The starting design is a nanobody (VHH) modelled against a bleomycin resistance protein from Bacteroidota.

Target: MSQTIIPIFRIFDYPKAVEFYVNWLGFTIAWEHRFGENSPVYLEITKGDLKLHLSEHHSDATPGSKVLIDYPELESFHKELIAKNYHYMKPGFNEAFWGAWVVNVIDPFGNRLEFFQRIEKPVTP

Starting binder: QVQLVESGGGLVQAGGSLRLSCTASGYDFDVIGMAWYRQAPGKERELVAAITFPGGTDYADSVKGRFTISRDNTKNTVSLQMDSLKPEDTAVYYCNAAVLSKKTRRLGEFWGQGTQVTVSS

Predicted structure:
């Protein structure tokens, strides 16, 4: 038996969400739904094993949430993000005090994603 | 294959209440949203109330404060509690469900056959 978490992020603008999550971060839209042409959207995005939901519905999530994401090969991902030259930010690739590499991004709505990769140090020398 | 079974319609005096119910039945699906629509004679069908997978709700302006949509995820049932009914609420009410096939991961929409609500003055 495996248990999982699906974070739900509040979004306010579908095109800006697509620009950030799909076009820049490289998520894929698994499915999306609206009850009517001008109704709020609810969608699932995925990247590898990562799964997030994004909602324009005001009661589905509180804006400004944060997730930490354990992400292998983080330096390679960071180089990819920089090479895409996203208009609104250029995130760093930094060593955190708690022993991990980190890349921090903030979506257009204030939701925060901290991608991290623990530094494996068999420290005996 | 998903089927929607509606109940609870009928005739009621203005100011009265009705509770509509809709149950999605079938296998191998997840319901990701359910809604009630209505259509009066000679009018376009309109969204009345909707509820999303995590429980967020949305209402037409004309019913806010009078109608309440609720969902029981363990039974795949949505209910619409309609209070302070007006003659203008007279319509056929349709249940709608957005579902995700567990097998194919494809999104589909299904509709009930409709239930008549008549509000007399």
């Amino acid at each position: 038996m495996s248990q999982t978490i699906i974070p739900i992020f509040r979004i306010f603008d579908y095109p800006k969400a697509v620009e950030f999550y799909v076009n820049w971060l490289g998520f894929t839209i698994a499915w999306e739904h609206r009850f009517g042409e001008n109704s709020p959207v609810y969608l699932e995005i995925t990247k590898g094993d990562l799964k997030l939901h994004l909602s324009e519905h005001h009661s589905d999530a509180t804006p400004g949430s944060k997730v930490l994401i354990d992400y292998p090969e983080l330096e390679s991902f960071h180089k990819e993000l920089i090479a895409k030259n996203y208009h609104y930010m250029k995130p760093g690739f930094n060593e955190a005090f708690w022993g991990a590499w980190v890349v921090n991004v903030i979506d257009p709505f204030g939701n925060r994603l901290e991608f991290f990769q623990r530094i494996e140090k068999p420290v005996t020398p | 294959q998903v089927q929607l079974v509606e109940s609870g319609g009928g005739l009621v005096q203005a100011g009265g209440s009705l509770r509509l119910s809709c149950t999605a039945s079938g296998y191998d699906f997840d319901v990701i949203g359910m809604a009630w629509y209505r259509q009066a004679p000679g009018k376009e069908r309109e969204l009345v109330a909707a509820i999303t997978f995590p429980g967020g709700t949305d209402y037409a302006d004309s019913v806010k404060g009078r109608f309440t949509i609720s969902r029981d995820n363990t039974k795949n049932t949505v209910s619409l509690q309609m209070d302070s009914l007006k003659p203008e609420d007279t319509a056929v009410y349709y249940c709608n469900a957005a579902v995700l096939s567990k097998k194919t991961r494809r999104l589909g929409e299904f509709w009930g056959q409709g239930t008549q609500v008549t509000v007399s003055s």

Numbering is sequential along each chain. The binder's A35, L47 and A50 surround target F35, whose backbone hydrogen-bonds to binder Y37. CDR2 lies against target I8, Y42, H57, S59 and D60, while CDR1 and CDR3 cover target W31 and H33. All structures and binding effects here are model predictions, and experiments might show something different.

Each mutant is compared with the parent sequence, meaning the best design so far. Substitutions are always in the binder.

## Mutant 1: L100N, R105S

In CDR3, L100 packs on target W31, and R105 sits near the similarly charged target K51. With L100N and R105S in place, the binder is predicted to underperform the parent. Both new residues only graze W31. Losing leucine's hydrophobic contact may outweigh any relief from charge repulsion.

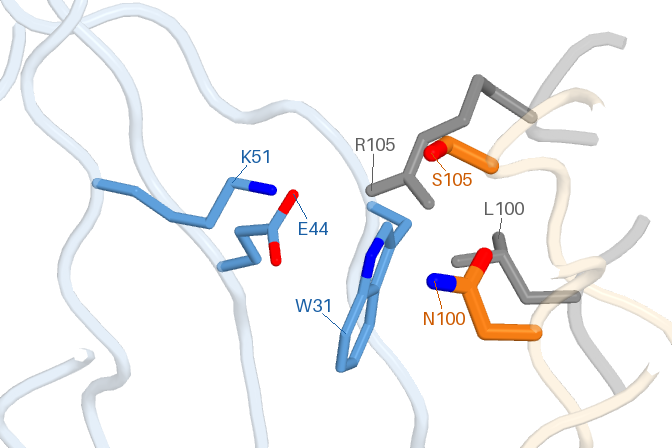
L100N and R105S near target W31, E44 and K51, with old side chains gray, new ones orange and target residues blue. The close-ups each come from a single predicted structure, whose polar contacts are dashed; the text goes by what most predictions agree on, which may be fewer bonds.

## Mutant 2: G56M

G56 in CDR2 hydrogen-bonds through its backbone to target D60. Carrying G56M, the binder is expected to bind less readily. Methionine rests against target H58 and S59, but the D60 bond disappears, as does binder E109's bond to target H33. Hydrophobic bulk seems a poor trade at this polar patch.

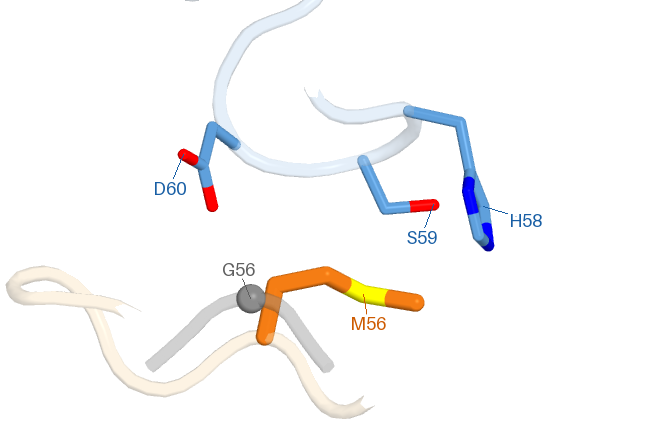
G56M beside target H58, S59 and D60.

## Mutant 3: L107F, E109D

Both CDR3 residues meet target H33, L107 by packing and E109 by a hydrogen bond. If the binder takes on L107F and E109D, its predicted engagement is impaired. Phenylalanine still packs there, but aspartate, one carbon shorter than glutamate, hardly reaches H33, which may explain the loss.

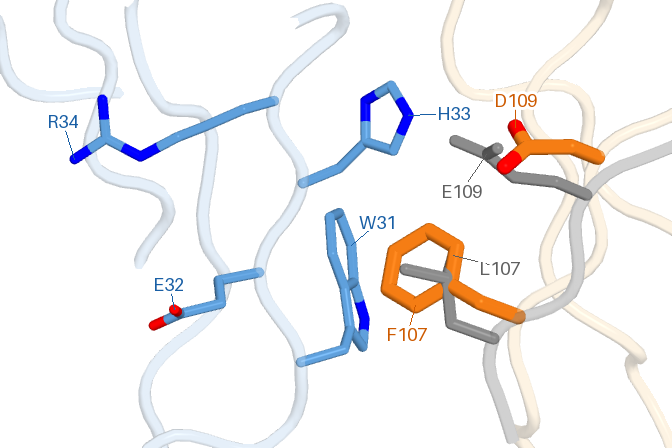
L107F and E109D with target W31, E32, H33 and R34.

## Mutant 4: G33Y

G33 in CDR1 only brushes target F35. With G33Y, the modelled binder falls far behind the parent. No reliable pose emerges, possibly because a large ring has no room here.

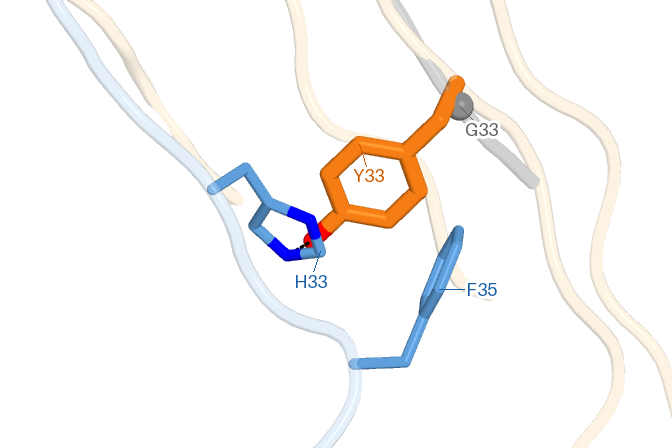
G33Y near target H33 and F35.

## Mutant 5: P54F

P54 in CDR2 packs against target I8, Y42 and D60. The P54F mutant is predicted to bind less readily. Phenylalanine keeps I8 and Y42 but loses D60, so its ring may fit this spot less well.

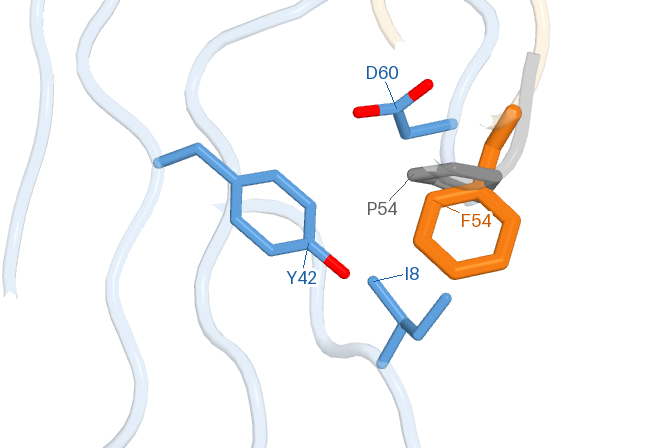
P54F among target I8, Y42 and D60.

## Mutant 6: L107K

L107 lies against target H33. Given L107K, the binder's engagement is expected to be enhanced. Lysine hydrogen-bonds to H33 and to the backbone of target E32, while binder F53 gains packing on target Y42 and H53. Binder E109 loses its H33 bond, but a long side chain with a donor at its tip apparently more than compensates. L107K joins the parent sequence.

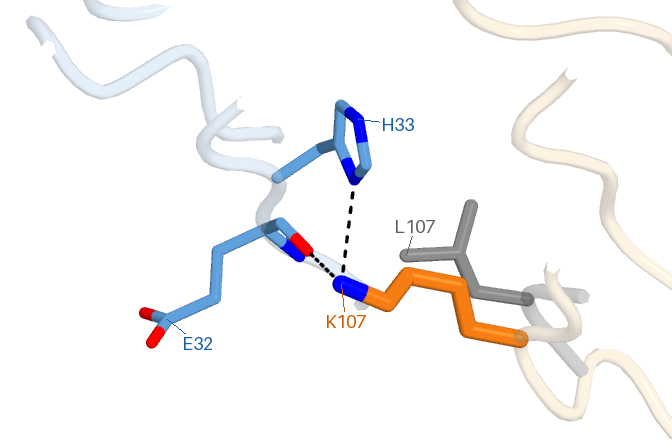
L107K next to target E32 and H33.

## Mutant 7: G56N

G56 still offers its backbone to target D60. With G56N, the binder is predicted to underperform the parent badly. Asparagine hydrogen-bonds to both target S59 and D60, so the contacts don't explain the drop.

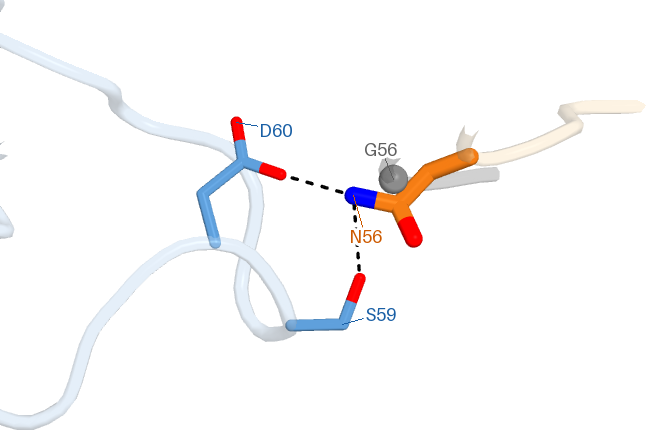
G56N with target S59 and D60.

## Mutant 8: I32L, L100W

I32 in CDR1 and L100 both pack on target W31. Carrying I32L and L100W, the binder is expected to bind less readily. Both replacements still touch W31, but binder T57 loses its backbone bond to target S59. The altered shapes may shift how the binder sits.

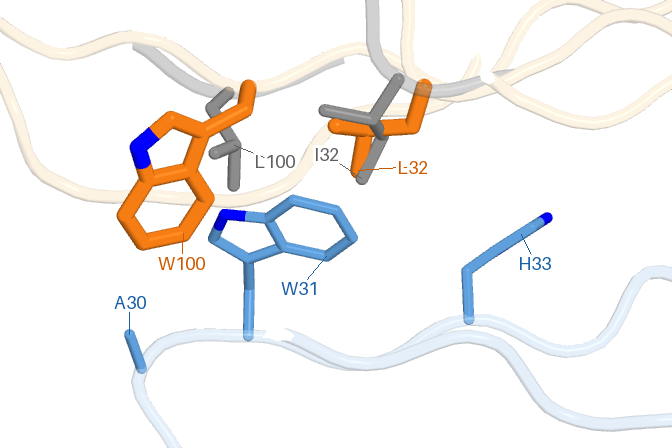
I32L and L100W around target A30, W31 and H33.

## Mutant 9: A35I, T57S

A35 in CDR1 packs on target F35, and the backbone of T57 in CDR2 bonds to target S59. If the binder takes on A35I and T57S, predicted engagement is severely impaired. Both contacts persist, but binder L47 comes off F35. Isoleucine may crowd the pocket, though the two substitutions aren't tested separately.

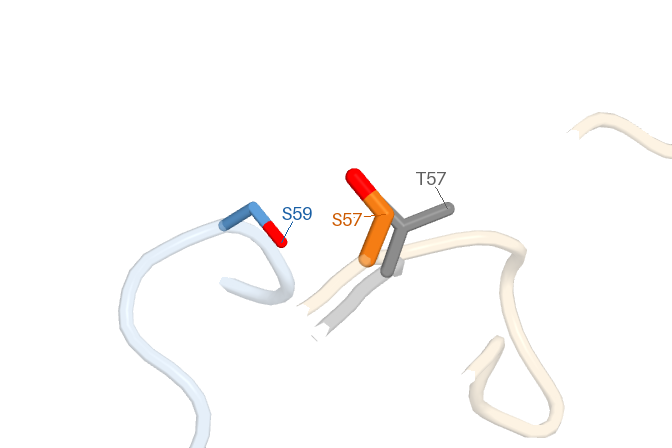
T57S beside target S59.

## Mutant 10: A35W, I51Y

A35 lines the pocket for target F35, which I51 in CDR2 scarcely touches. With A35W and I51Y, the modelled binder trails the parent by a wide margin. It finds no dependable pose. Two large aromatics could block the pocket or disturb the nanobody's fold.

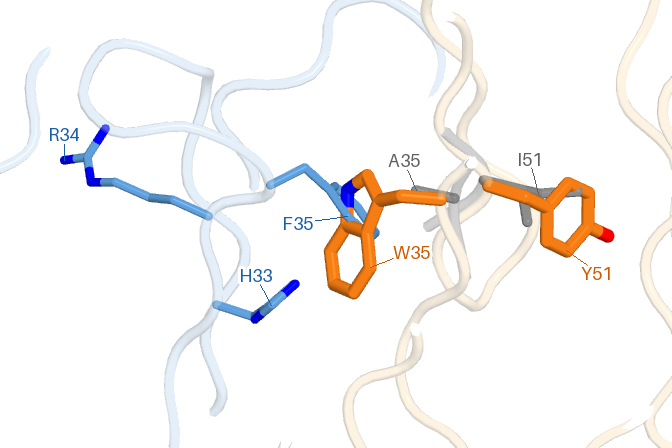
A35W and I51Y laid onto the earlier design's pose, with target H33, R34 and F35.

## Mutant 11: T52N, P54L

T52 in CDR2 packs on target H57 and D60 and hydrogen-bonds to the latter, while P54 touches target I8, Y42 and D60. With T52N and P54L, the binder is predicted to bind more readily. N52 keeps the D60 bond, and L54 packs on Y42 and D60.

Nearby, binder T57 switches its backbone bond from target S59 to H57, binder D58 bonds to target S39, and binder G56 releases D60. Removing proline may let the loop settle differently, but neither substitution can be credited alone. Both carry forward.

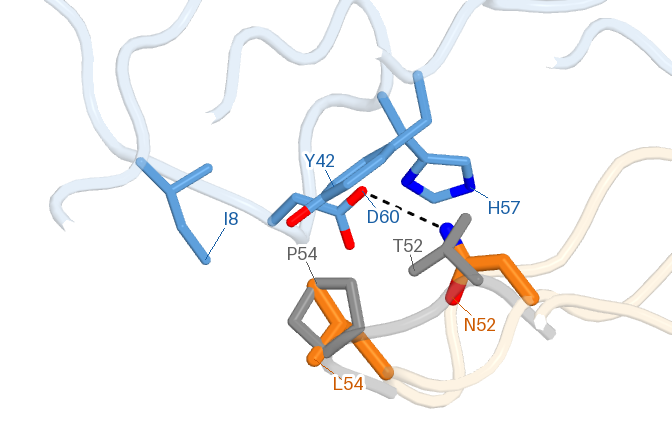
T52N and P54L with target I8, Y42, H57 and D60.

## Mutant 12: L54T, R105W

L54 packs on target Y42 and D60, and R105 just grazes target W31. Adding L54T and R105W is expected to impair engagement. Threonine gains a hydrogen bond to D60, but binder N52 loses its own and binder T57 loses its bond to target H57. Tryptophan finds no stable contact. The new bond may simply come at the expense of existing ones.

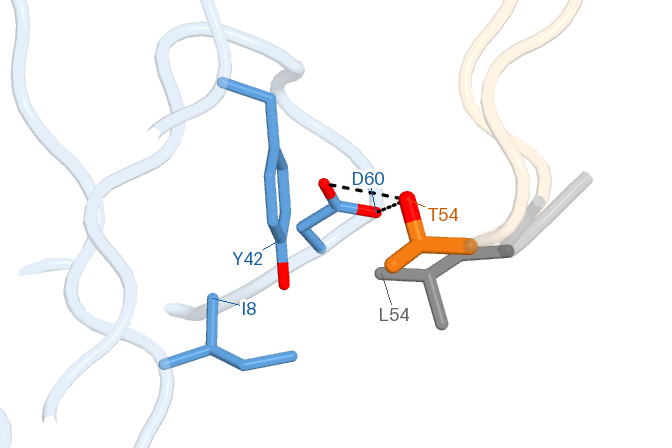
L54T among target I8, Y42 and D60.

## Mutant 13: N52W, G56N

N52 bonds to target D60, while G56 now only skims target H57, S59 and D60. With N52W and G56N, the binder is predicted to outbind the parent. Tryptophan packs on target H33, F35, Y42 and H57 and hydrogen-bonds to H57. N56 packs on H57 and bonds to S59 and D60, though the bonds binder T57 and D58 gained in mutant 11 disappear.

G56N fared badly in mutant 7, so its value probably depends on its neighbours. Here W52 may fill an aromatic hollow while N56 takes over D60. Both enter the parent sequence.

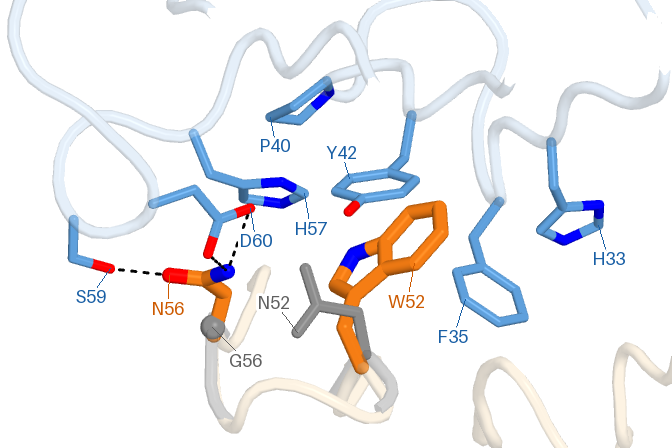
N52W and G56N with target H33, F35, P40, Y42, H57, S59 and D60.

## Mutant 14: F53D, D58A

In CDR2, F53 packs on target Y42 and D58 hydrogen-bonds to target H57. The F53D, D58A mutant is expected to bind far less readily. No convincing pose remains, plausibly because an aromatic contact and a polar anchor go at once.

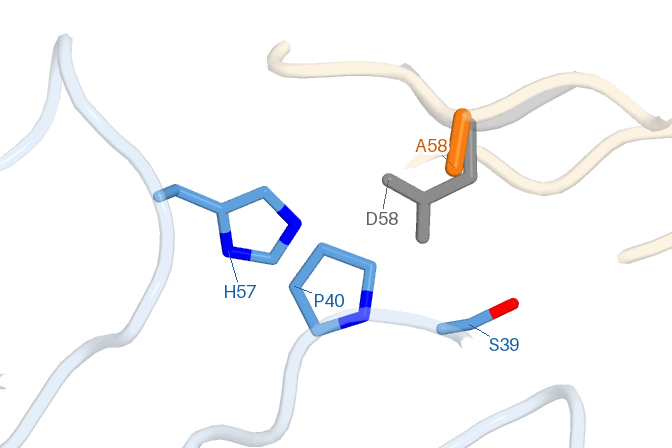
D58A laid onto the earlier design's pose, near target S39, P40 and H57.

## Mutant 15: E109Q

E109 now packs on target H33. If the binder takes on E109Q, predicted engagement is essentially preserved. Glutamine packs there too, suggesting that length matters more than charge. The parent keeps E109.

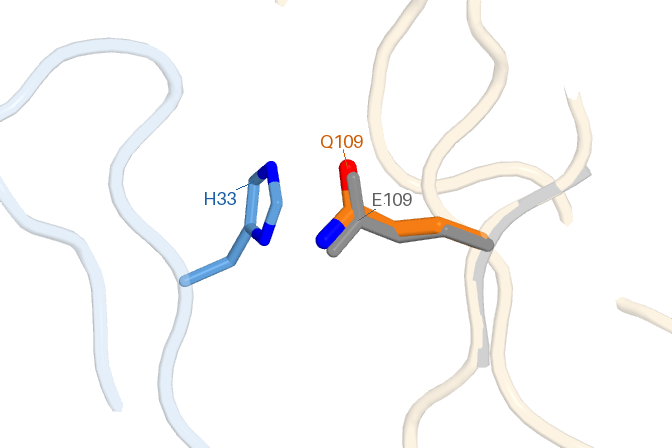
E109Q against target H33.

## Mutant 16: G33N, M34A

G33 and M34 in CDR1 make only glancing contact with target F35. With G33N and M34A, the modelled binder falls well below the parent. N33 bonds to target H33 and packs on it and F35, but binder W52 loses target H33 and Y42, and binder L47 loses F35. Asparagine may displace better contacts, and shrinking M34 could also loosen the core.

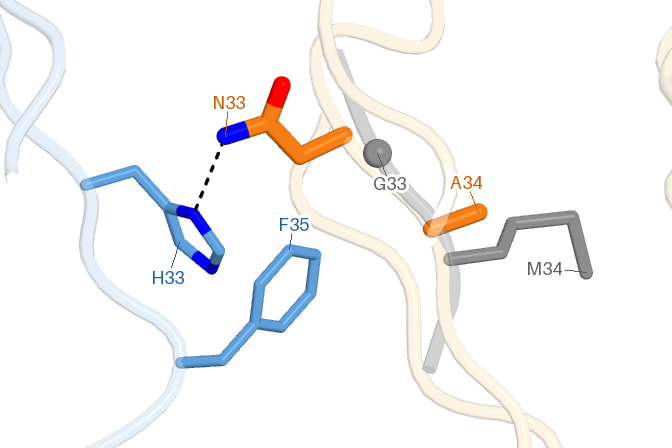
G33N and M34A near target H33 and F35.

## Mutant 17: F53L

F53 rests on target Y42. Carrying F53L, the binder is predicted to bind less readily. Leucine holds no lasting target contact, suggesting that the ring supplies the reach and flat surface needed.

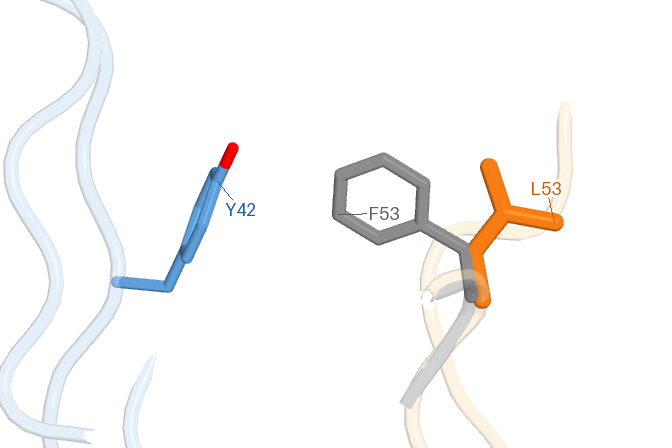
F53L near target Y42.

## The final design and what the target favors

The best design is mutant 13, carrying T52W, P54L, G56N and L107K relative to the start. Its predicted binding is far better than the starting design's, and its interface is modelled with confidence.

Final binder: QVQLVESGGGLVQAGGSLRLSCTASGYDFDVIGMAWYRQAPGKERELVAAIWFLGNTDYADSVKGRFTISRDNTKNTVSLQMDSLKPEDTAVYYCNAAVLSKKTRRKGEFWGQGTQVTVSS

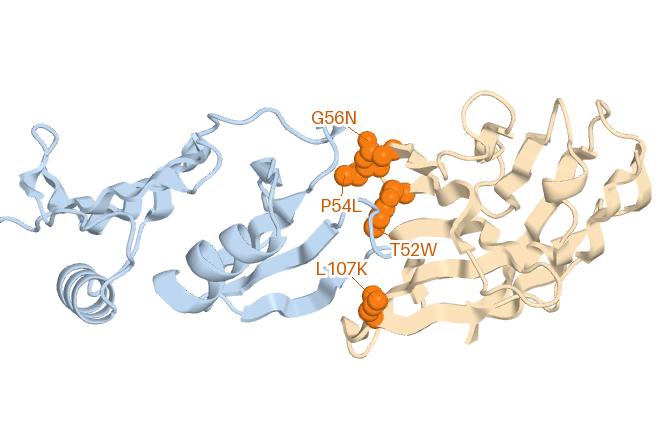
The final complex, with the target pale blue, the binder pale orange and side chains that differ from the start as orange spheres.

The predictions favor an open pocket for target F35, lined by binder A35, Y37, L47, A50 and A98, with glycine kept at 33. In CDR2 they favor tryptophan at 52 among the target's rings, with phenylalanine at 53 and leucine at 54 against target Y42. Polar N56 and D58 suit the target's H57, S59 and D60 patch, although N56 is favored only alongside W52 and L54.

Target W31 is best served by the original aliphatic I32 and L100. Target E32 and H33 favor a long hydrogen-bond donor at binder 107, with either glutamate or glutamine at 109.

Avoid enlarging binder positions 33 and 35, removing the ring at 53, or adding a hydrogen bond at the cost of existing contacts. Several of these preferences come from paired substitutions, so the individual contributions remain uncertain.